Reading a Two-Helix Binder Against a DUF3016 Protein, One Substitution at a Time

The target is a DUF3016 domain-containing protein from Ferrimonas, and the binder is a 70-residue minibinder. Every structure and verdict here condenses how a structure prediction model sees the interface; none is a laboratory measurement.

Target sequence: MRVFAWLMVLVMSPMVSAAGGDDQQWPTQDGPVTVVWQSPDDYRDVRASSGRQDRYENHVFATLGKEFQKRLQPTLAEGETLTIVVTDLDLAGDVRPSFGAAANDIRVVKSIYPPGINFQWTLKGADGKAIASDSVEIRELNFENTASKMRYQSEALHYELRMIERWVDRDLPEKLASR
Starting binder sequence: MRKTIEEARKEFLEYLEIQRKKSDFLIRLEEKGKDPDEVRELLKMLAERMKEDYRDYMKFVEEEIRRERQ

Modelled complex:
């Protein structure tokens, strides 16, 4: 009854908070790739070092969601859809508190703070039936060796973008080949 | 902008919860095959970082207590 409908809305709605333009949340079903950001308060670390946390989270989820969609859409056959449910996200680095000693806190990127992401994916065929699925846990332990240090601070998400790119390029094809 | 002692305490508790989650990740690296000696080194580096941050926290608290005595 209403509990069931509320649970359906919770599952379908919470991750539509991906940002884009004027308070717009990215529709998670605007194309064949849907990315759901499940329960982001449970994520290991998406802490903003400055500004509003909710605005920062919207920026992060929109940026990474677009990367998933961009990388995955070409891998899909006509009529296929792919749903990603993100259950944990740890951005590269760690926000060091200043307790008011500085105007903003600082996100410190060091080898002890590797980025990571946990998600589940489901590939469905044109008939709507599941073809393949898997649970993925990624941690980029050597991320400083594989990421460009020449990007600007606004590109702090490049570690996370690279993490998604490598998964799509290296790991996903093997799983799909075994289906 | 001056934080109250209560605001700083809340911020530090949130910081500790994040560090707990990150240390849990480092501990689990051994389960995924990372050399136990390397894991210990990473945990030591994390602990040293946390000690520095605790000192910064206590410095703030001591300053605020001193200010309140005026």
């Amino acid at each position: 009854m209403r509990v069931f409908a509320w649970l359906m809305v919770l599952v379908m709605s919470p991750m539509v908070s991906a940002a884009g333009g004027d308070d717009q949340q990215w529709p998670t079903q605007d194309g064949p790739v849907t990315v759901v950001w499940q329960s982001p308060d449970d994520y290991r670390d998406v802490r903003a070092s400055s500004g509003r946390q909710d605005r920062y989270e919207n920026h992060v989820f929109a940026t990474l969601g677009k990367e998933f969609q961009k990388r995955l859409q070409p891998t899909l056959a006509e009529g296929e859809t792919l749903t990603i449910v993100v259950t944990d996200l740890d951005l590269a680095g760690d926000v060091r508190p200043s307790f008011g000693a500085a105007a903003n806190d600082i996100r410190v990127v060091k080898s002890i703070y590797p980025p990571g992401i946990n998600f589940q994916w489901t590939l469905k065929g044109a008939d709507g039936k599941a073809i393949a699925s898997d649970s993925v846990e990624i941690r980029e332990l050597n991320f400083e060796n594989t990421a460009s240090k020449m990007r600007y601070q606004s590109e702090a998400l490049h570690y996370e973008l690279r993490m998604i790119e490598r998964w799509v390029d290296r790991d996903l094809p093997e799983k799909l080949a075994s289906r | 902008m001056r934080k109250t002692i209560e605001e700083a305490r809340k911020e530090f508790l949130e910081y500790l919860e994040i560090q707990r989650k990150k240390s849990d990740f480092l501990i689990r690296l051994e389960e995924k095959g990372k050399d136990p000696d390397e894991v210990r080194e990473l945990l030591k580096m994390l602990a040293e970082r946390m000690k520095e941050d605790y000192r910064d926290y206590m410095k703030f608290v001591e300053e605020e207590i001193r200010r309140e005595r005026q």

The starting design lays two helices across the target. In helix 1, the binder's Lys22 reaches a cluster of target acids, Asp45, Asp90 and Asp94, while Glu14 pairs with target Arg47. Phe25 and Leu29 cover target residues near Arg139 and Leu141. In helix 2, Glu52, Asp53 and Asp56 gather around target Arg96, and Leu42 and Met45 rest on Ile112. Between them, target Phe99 is covered from both helices, by Lys3, Glu11, Phe12, Tyr57 and Phe60. This design is the first template. Each substitution is judged against the current template, which changes only when a design does better.

1. How much side chain does position 18 need? The substitution p.Ile18Val trims a helix 1 residue that lies against target Asp45 and Arg47. It is predicted to be harmless, and the template stays. Val18 makes only light contact with Arg44, Arg47 and Asp94. Since it is still nonpolar and only slightly smaller, the change is probably too mild to matter.

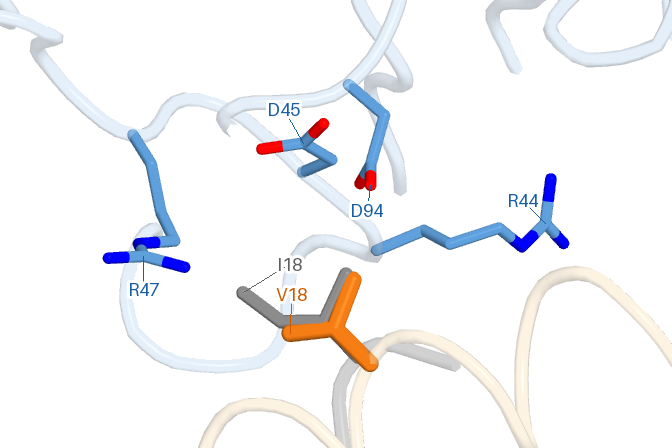
Close-up of p.Ile18Val, with the old side chain gray, the new one orange and target residues Arg44, Asp45, Arg47 and Asp94 blue. The close-ups each come from a single predicted structure, whose polar contacts are dashed; the description keeps to bonds found in a majority of the models.

2. Can a neutral polar residue stand in for the lysine among the acids? In p.Lys22Asn, the old side chain forms salt bridges with target Asp45, Asp90 and Asp94 and hydrogen-bonds to the backbone of Gly93. The swap is predicted to be harmful, so the template is kept. The model cannot place Asn22 with confidence. Asparagine carries no charge, so it cannot replace those salt bridges, which likely explains the loss.

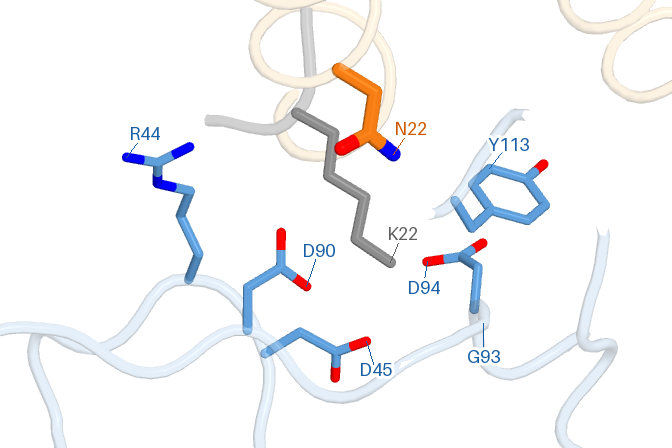
Close-up of p.Lys22Asn beside target residues Arg44, Asp45, Asp90, Gly93, Asp94 and Tyr113.

3. What does a more flexible side chain do at position 26? Leu26, in helix 1, only grazes target Ile112 before p.Leu26Met. The substitution is predicted to be harmless, leaving the template unchanged. Met26 rests more fully on Ile112, and Lys3 and Lys21 gain hydrogen bonds to the target's backbone, but Lys22 loses its salt bridge with Asp90. These gains and losses may roughly cancel.

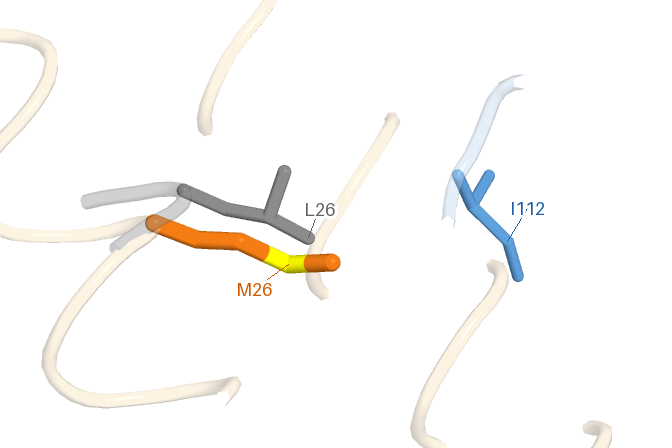
Close-up of p.Leu26Met beside target residue Ile112.

4. What if four helix 1 positions change together? This design combines p.Lys3Asn, p.Ile18Ala, p.Lys22Leu and p.Phe25Ile. The old residues cover target Phe99 (Lys3), Asp45 and Arg47 (Ile18), the acidic cluster (Lys22), and Arg44, Pro114, Arg139 and Leu141 (Phe25). The set is predicted to be harmful and is not carried forward. None of the four new residues is placed confidently. Losing the Lys22 charge fits the result, but the set cannot say how the blame divides.

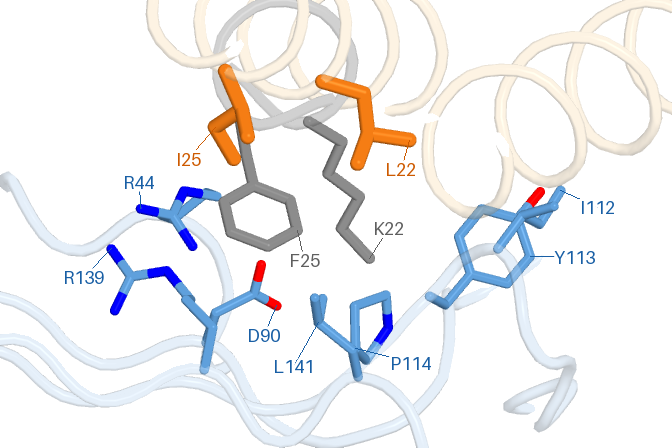
Close-up of p.Lys22Leu and p.Phe25Ile, laid onto the earlier design's pose, with target residues Arg44, Asp90, Ile112, Tyr113, Pro114, Arg139 and Leu141.

5. Does methionine suit the start of helix 2? Leu42 sits on target Ile112 when p.Leu42Met replaces it. This one is predicted to be helpful, and it becomes the new template. Met42 holds the same Ile112 contact, while Asp56 gives up its salt bridge with Arg96. The listed contacts do not explain the gain; a flexible nonpolar side chain may simply fit this greasy patch better.

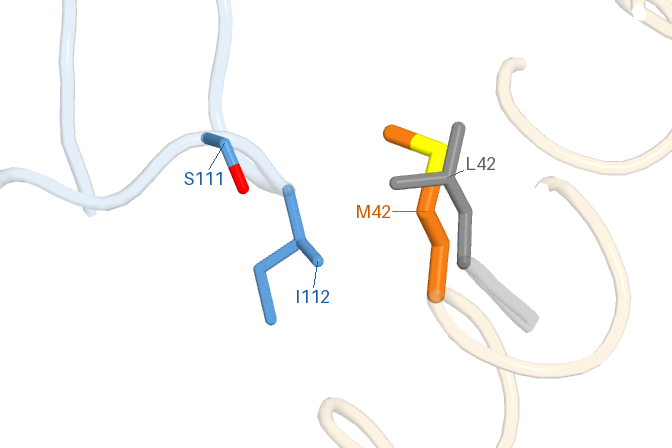
Close-up of p.Leu42Met beside target residues Ser111 and Ile112.

6. Is there room for a large aromatic at position 29? Before p.Leu29Trp, the helix 1 leucine packs against target Leu141. The substitution is predicted to be harmful, and the template remains. Trp29 still reaches Leu141, yet Lys22 loses its salt bridge with Asp94. Tryptophan's bulk may disturb the surrounding fit.

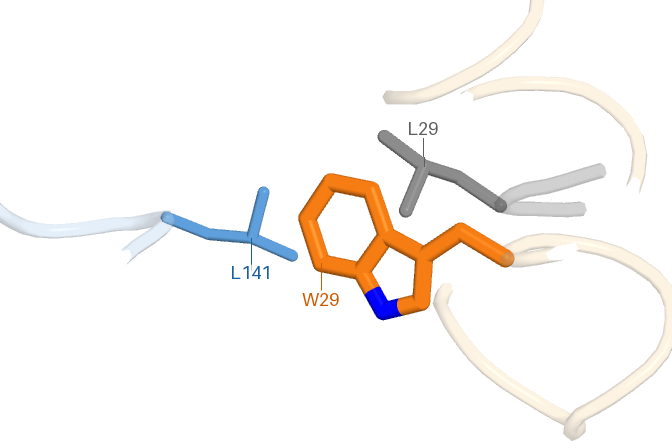
Close-up of p.Leu29Trp beside target residue Leu141.

7. How does the interface respond when charge is removed at three places? This design joins p.Glu11Gln, p.Lys21Leu, p.Leu26Ser and p.Asp53Ile. Glu11 packs on target Phe99 but lies near the like-charged Asp105; Lys21 hydrogen-bonds to the backbone of Tyr43 and packs on Arg44; Leu26 grazes Ile112; Asp53 pairs with Arg96. Together they are predicted to be strongly harmful, so the template stands. No new residue has a confident placement. Lost charge pairing is a plausible factor, though no single change can be blamed.

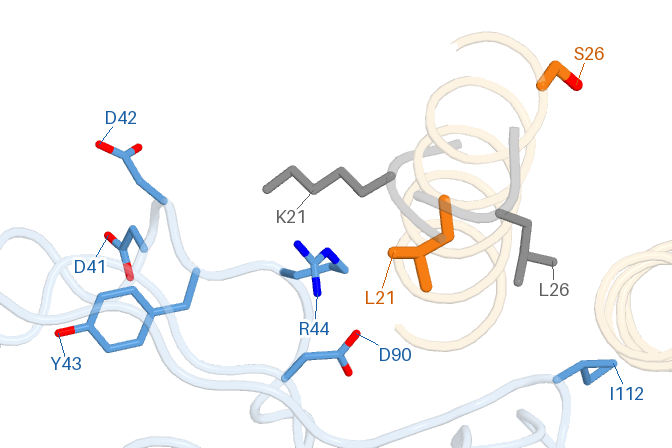
Close-up of p.Lys21Leu and p.Leu26Ser, laid onto the earlier design's pose, with target residues Asp41, Asp42, Tyr43, Arg44, Asp90 and Ile112.

8. Can a greasy residue face an arginine? In helix 2, p.Glu52Ile replaces a glutamate that forms a salt bridge with target Arg96. It is predicted to be strongly harmful and is dropped. Ile52 has no confident placement. Isoleucine cannot answer arginine's positive charge, which is the likeliest reason.

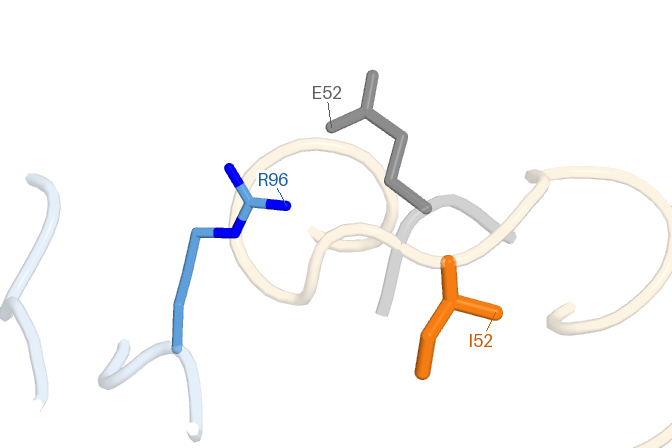
Close-up of p.Glu52Ile, laid onto the earlier design's pose, beside target residue Arg96.

9. Does position 3 need a long side chain? Lys3, near the start of helix 1, packs against target Phe99 before p.Lys3Val. The change is predicted to be harmful, and the template is retained. Val3 keeps no steady contact with the target, and Lys22 loses its Asp90 salt bridge. Valine is probably too short to cover Phe99.

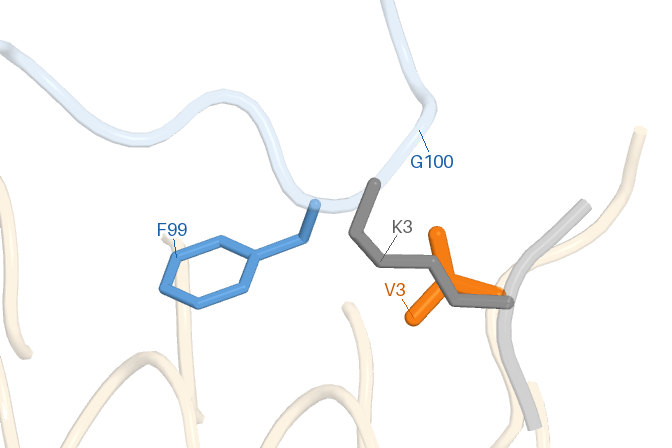
Close-up of p.Lys3Val beside target residues Phe99 and Gly100.

10. Would a longer acid do more at position 56? In the current template, Asp56 of helix 2 only brushes target Phe99. The substitution p.Asp56Glu is predicted to be harmless, with no change of template. Glu56 brushes Phe99 in the same way, though Lys22 loses its Asp90 salt bridge. The charge is unchanged, which fits the small effect.

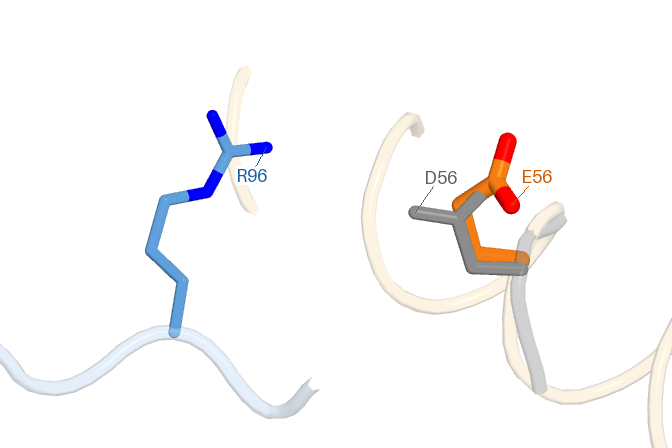
Close-up of p.Asp56Glu beside target residue Arg96.

11. Does the shape of a nonpolar residue matter at position 26? Leu26 still makes slight contact with target Ile112 when p.Leu26Ile is tried. This substitution is predicted to be harmful, so the template holds. Ile26 touches Ile112 just as lightly, and Lys22 again loses its salt bridge with Asp90. That same loss accompanied harmless changes, so the contacts do not account for the drop.

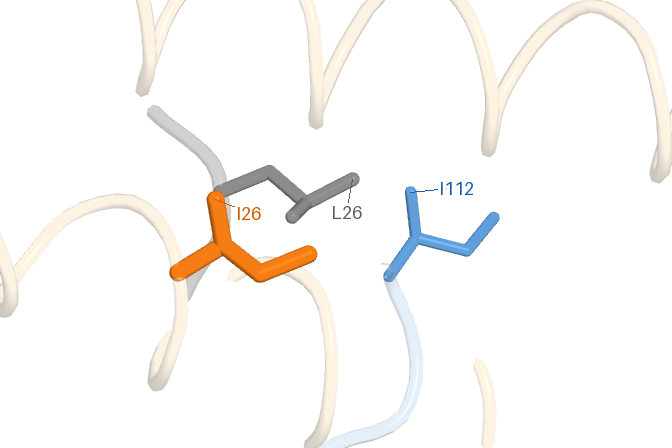
Close-up of p.Leu26Ile beside target residue Ile112.

12. What happens if position 18 becomes acidic? The nonpolar Ile18 rests on target Asp45 before p.Ile18Glu. The result is predicted to be strongly harmful, and the template is unchanged. Glu18 is not confidently placed. A negative charge beside Asp45 should be repelled, a problem that the milder valine did not pose.

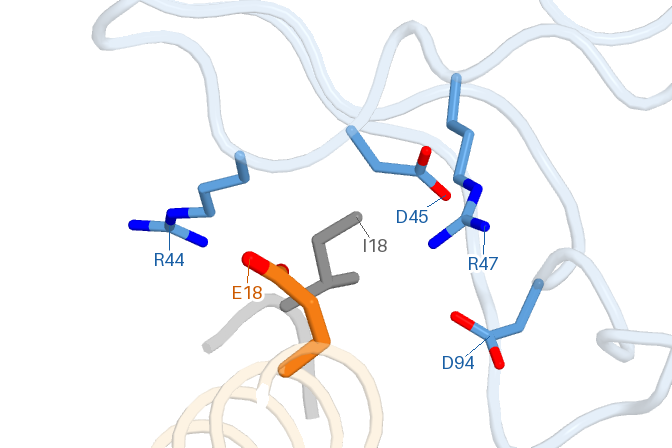
Close-up of p.Ile18Glu beside target residues Arg44, Asp45, Arg47 and Asp94.

13. Is any positive charge good enough among the acids? The substitution p.Lys22Arg keeps the charge of a lysine that bridges to target Asp45, Asp90 and Asp94. Even so, it is predicted to be strongly harmful and goes no further. Arg22 keeps Asp45, Asp94 and the hydrogen bond to Gly93's backbone, but loses Asp90, and Phe25 comes away from Arg44. Arginine's larger head group may fit this spot poorly.

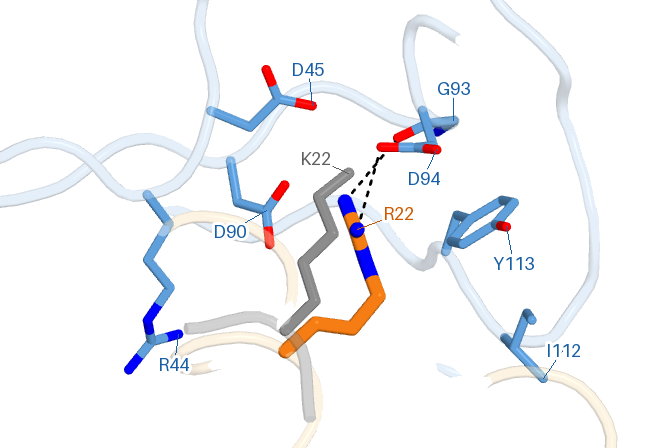
Close-up of p.Lys22Arg beside target residues Arg44, Asp45, Asp90, Gly93, Asp94, Ile112 and Tyr113.

14. What if the charge at position 11 is reversed? Glu11 packs on target Phe99 but sits close to Asp105, another negative charge, before p.Glu11Lys. The reversal is predicted to be helpful, giving a new template. Lys11 forms a salt bridge with Asp105, hydrogen-bonds to the backbone of Ser98, and packs on Pro97 and Phe99. Turning repulsion into attraction is the likely reason.

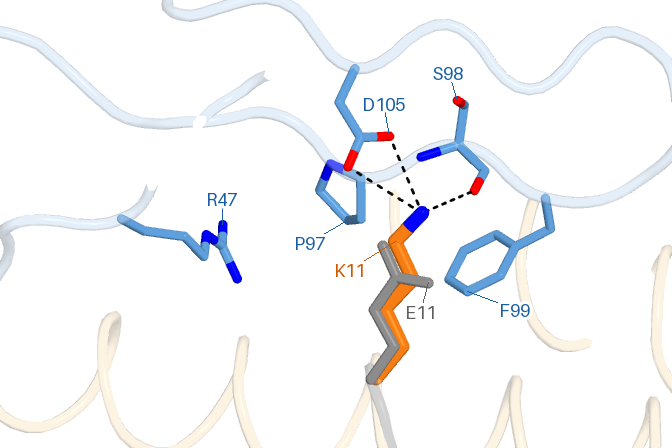
Close-up of p.Glu11Lys beside target residues Arg47, Pro97, Ser98, Phe99 and Asp105.

15. Can a hydroxyl group be useful at position 25? Phe25 packs on target Arg44, Pro114 and Arg139 when p.Phe25Tyr is introduced. It is predicted to be helpful, and the template moves on. Tyr25 keeps Arg44 and Arg139, then adds packing and a hydrogen bond with Glu137. Tyr15 also gains contacts, while Lys22 loses some packing. Keeping the aromatic ring and adding a polar group probably suits this mixed surface.

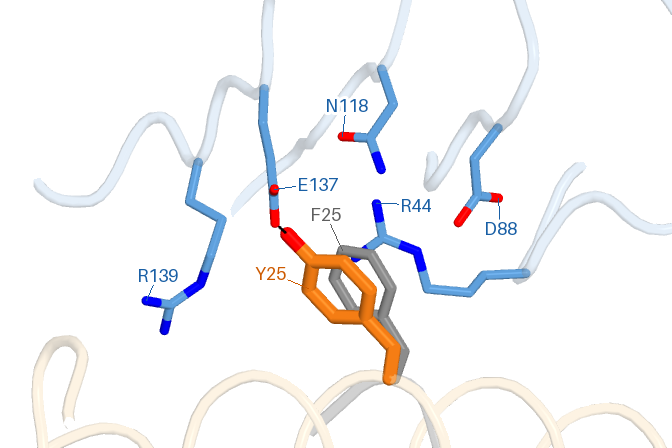
Close-up of p.Phe25Tyr, with the old binder laid onto the new pose, beside target residues Arg44, Asp88, Asn118, Glu137 and Arg139.

16. Does the length of the acid matter at position 14? Glu14 forms a salt bridge with target Arg47, and p.Glu14Asp shortens it. The swap is predicted to be harmless, and the template stays put. Asp14 forms the same salt bridge, so the negative charge seems to count for more than the reach.

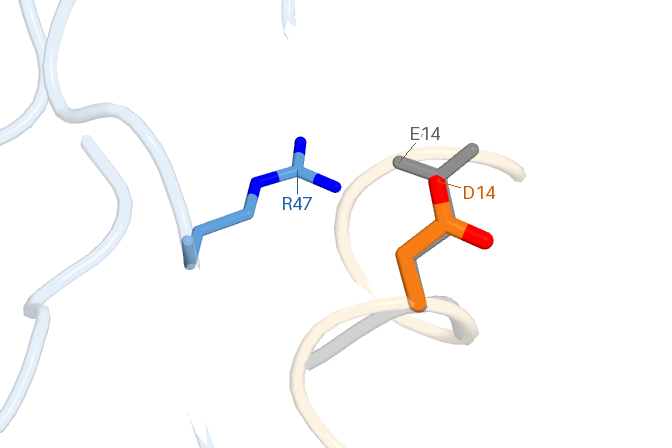
Close-up of p.Glu14Asp beside target residue Arg47.

17. How do two charge changes combine with two changes in helix 2? This design carries p.Lys11Leu, p.Glu14Arg, p.Val39Thr and p.Met45Ile. Lys11 bridges to target Asp105, Glu14 pairs with Arg47, Val39 grazes Arg139, and Met45 packs on Ile112. The group is predicted to be strongly harmful and is set aside. Leu11 loses the salt bridge, and Arg14 faces the like-charged Arg47, despite a new Thr39 hydrogen bond to Arg139. Those charge losses likely contribute, but their shares are unknown.

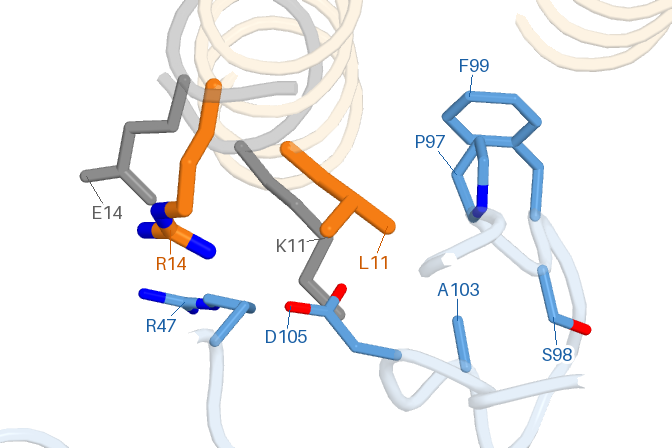
Close-up of p.Lys11Leu and p.Glu14Arg beside target residues Arg47, Pro97, Ser98, Phe99, Ala103 and Asp105.

18. Can several smaller adjustments work together? The set is p.Gln19Asn, p.Val39Ile, p.Asp53Thr and p.Phe60His. Gln19 has no steady target contact, Val39 grazes Arg139, Asp53 pairs with Arg96 and packs on Pro97, and Phe60 covers Phe99 and Gly100. Together they are predicted to be helpful, and this design becomes the template. Thr53 gives up the salt bridge but packs on Pro97 and Phe99; His60 hydrogen-bonds to Phe99's backbone while still packing on it. The better cover of Phe99 may help, though no member of the set can claim the credit.

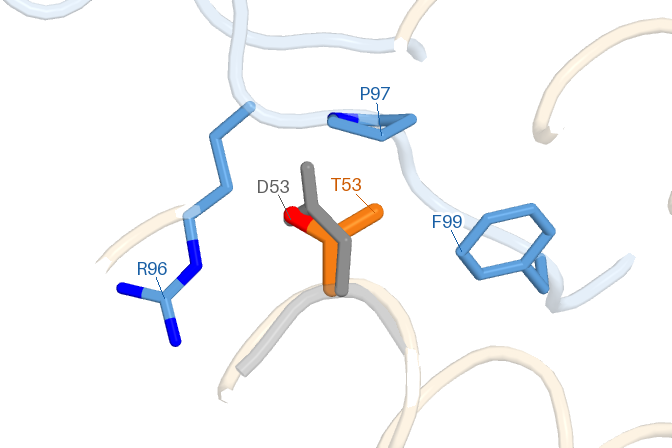
Close-up of p.Asp53Thr beside target residues Arg96, Pro97 and Phe99.

This last template is the overall best, and it is predicted to be strongly helpful relative to the starting design.

Final binder sequence: MRKTIEEARKKFLEYLEINRKKSDYLIRLEEKGKDPDEIREMLKMLAERMKETYRDYMKHVEEEIRRERQ

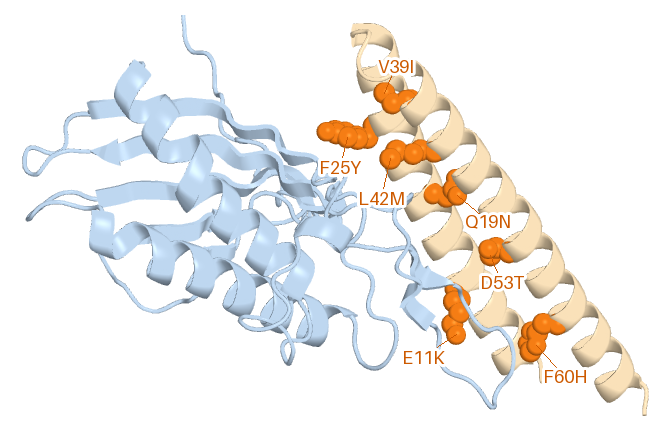
The whole final complex, target pale blue and binder pale orange, with the side chains that differ from the start shown as orange spheres.

What does this target want from a binder? The predictions favor matching its charges first. Position 22 wants lysine for Asp45, Asp90 and Asp94: asparagine and even arginine do worse. Position 11 wants a positive charge near Asp105, and position 14 an acid, of either length, for Arg47. Position 18 should stay nonpolar; valine is tolerated, but an acid beside Asp45 is best avoided.

Aromatic and nonpolar cover comes next. Position 25 favors tyrosine, which packs on Arg44 and Arg139 and hydrogen-bonds to Glu137. Position 42 favors methionine over Ile112. Position 26 accepts leucine or methionine but not isoleucine, and position 29 prefers leucine to tryptophan. Around Phe99, the final design uses Lys11, Phe12, Thr53, Asp56, Tyr57 and His60, while shortening Lys3 to valine is unfavorable.

Arg96 calls for more caution. Replacing Glu52 with isoleucine is strongly disfavored, yet the final design does without Asp53's salt bridge, as part of a combined change. The safest reading is to avoid placing greasy residues where an acid meets Arg96, and to test positions 19, 39, 53 and 60 singly before drawing a lesson from any of them.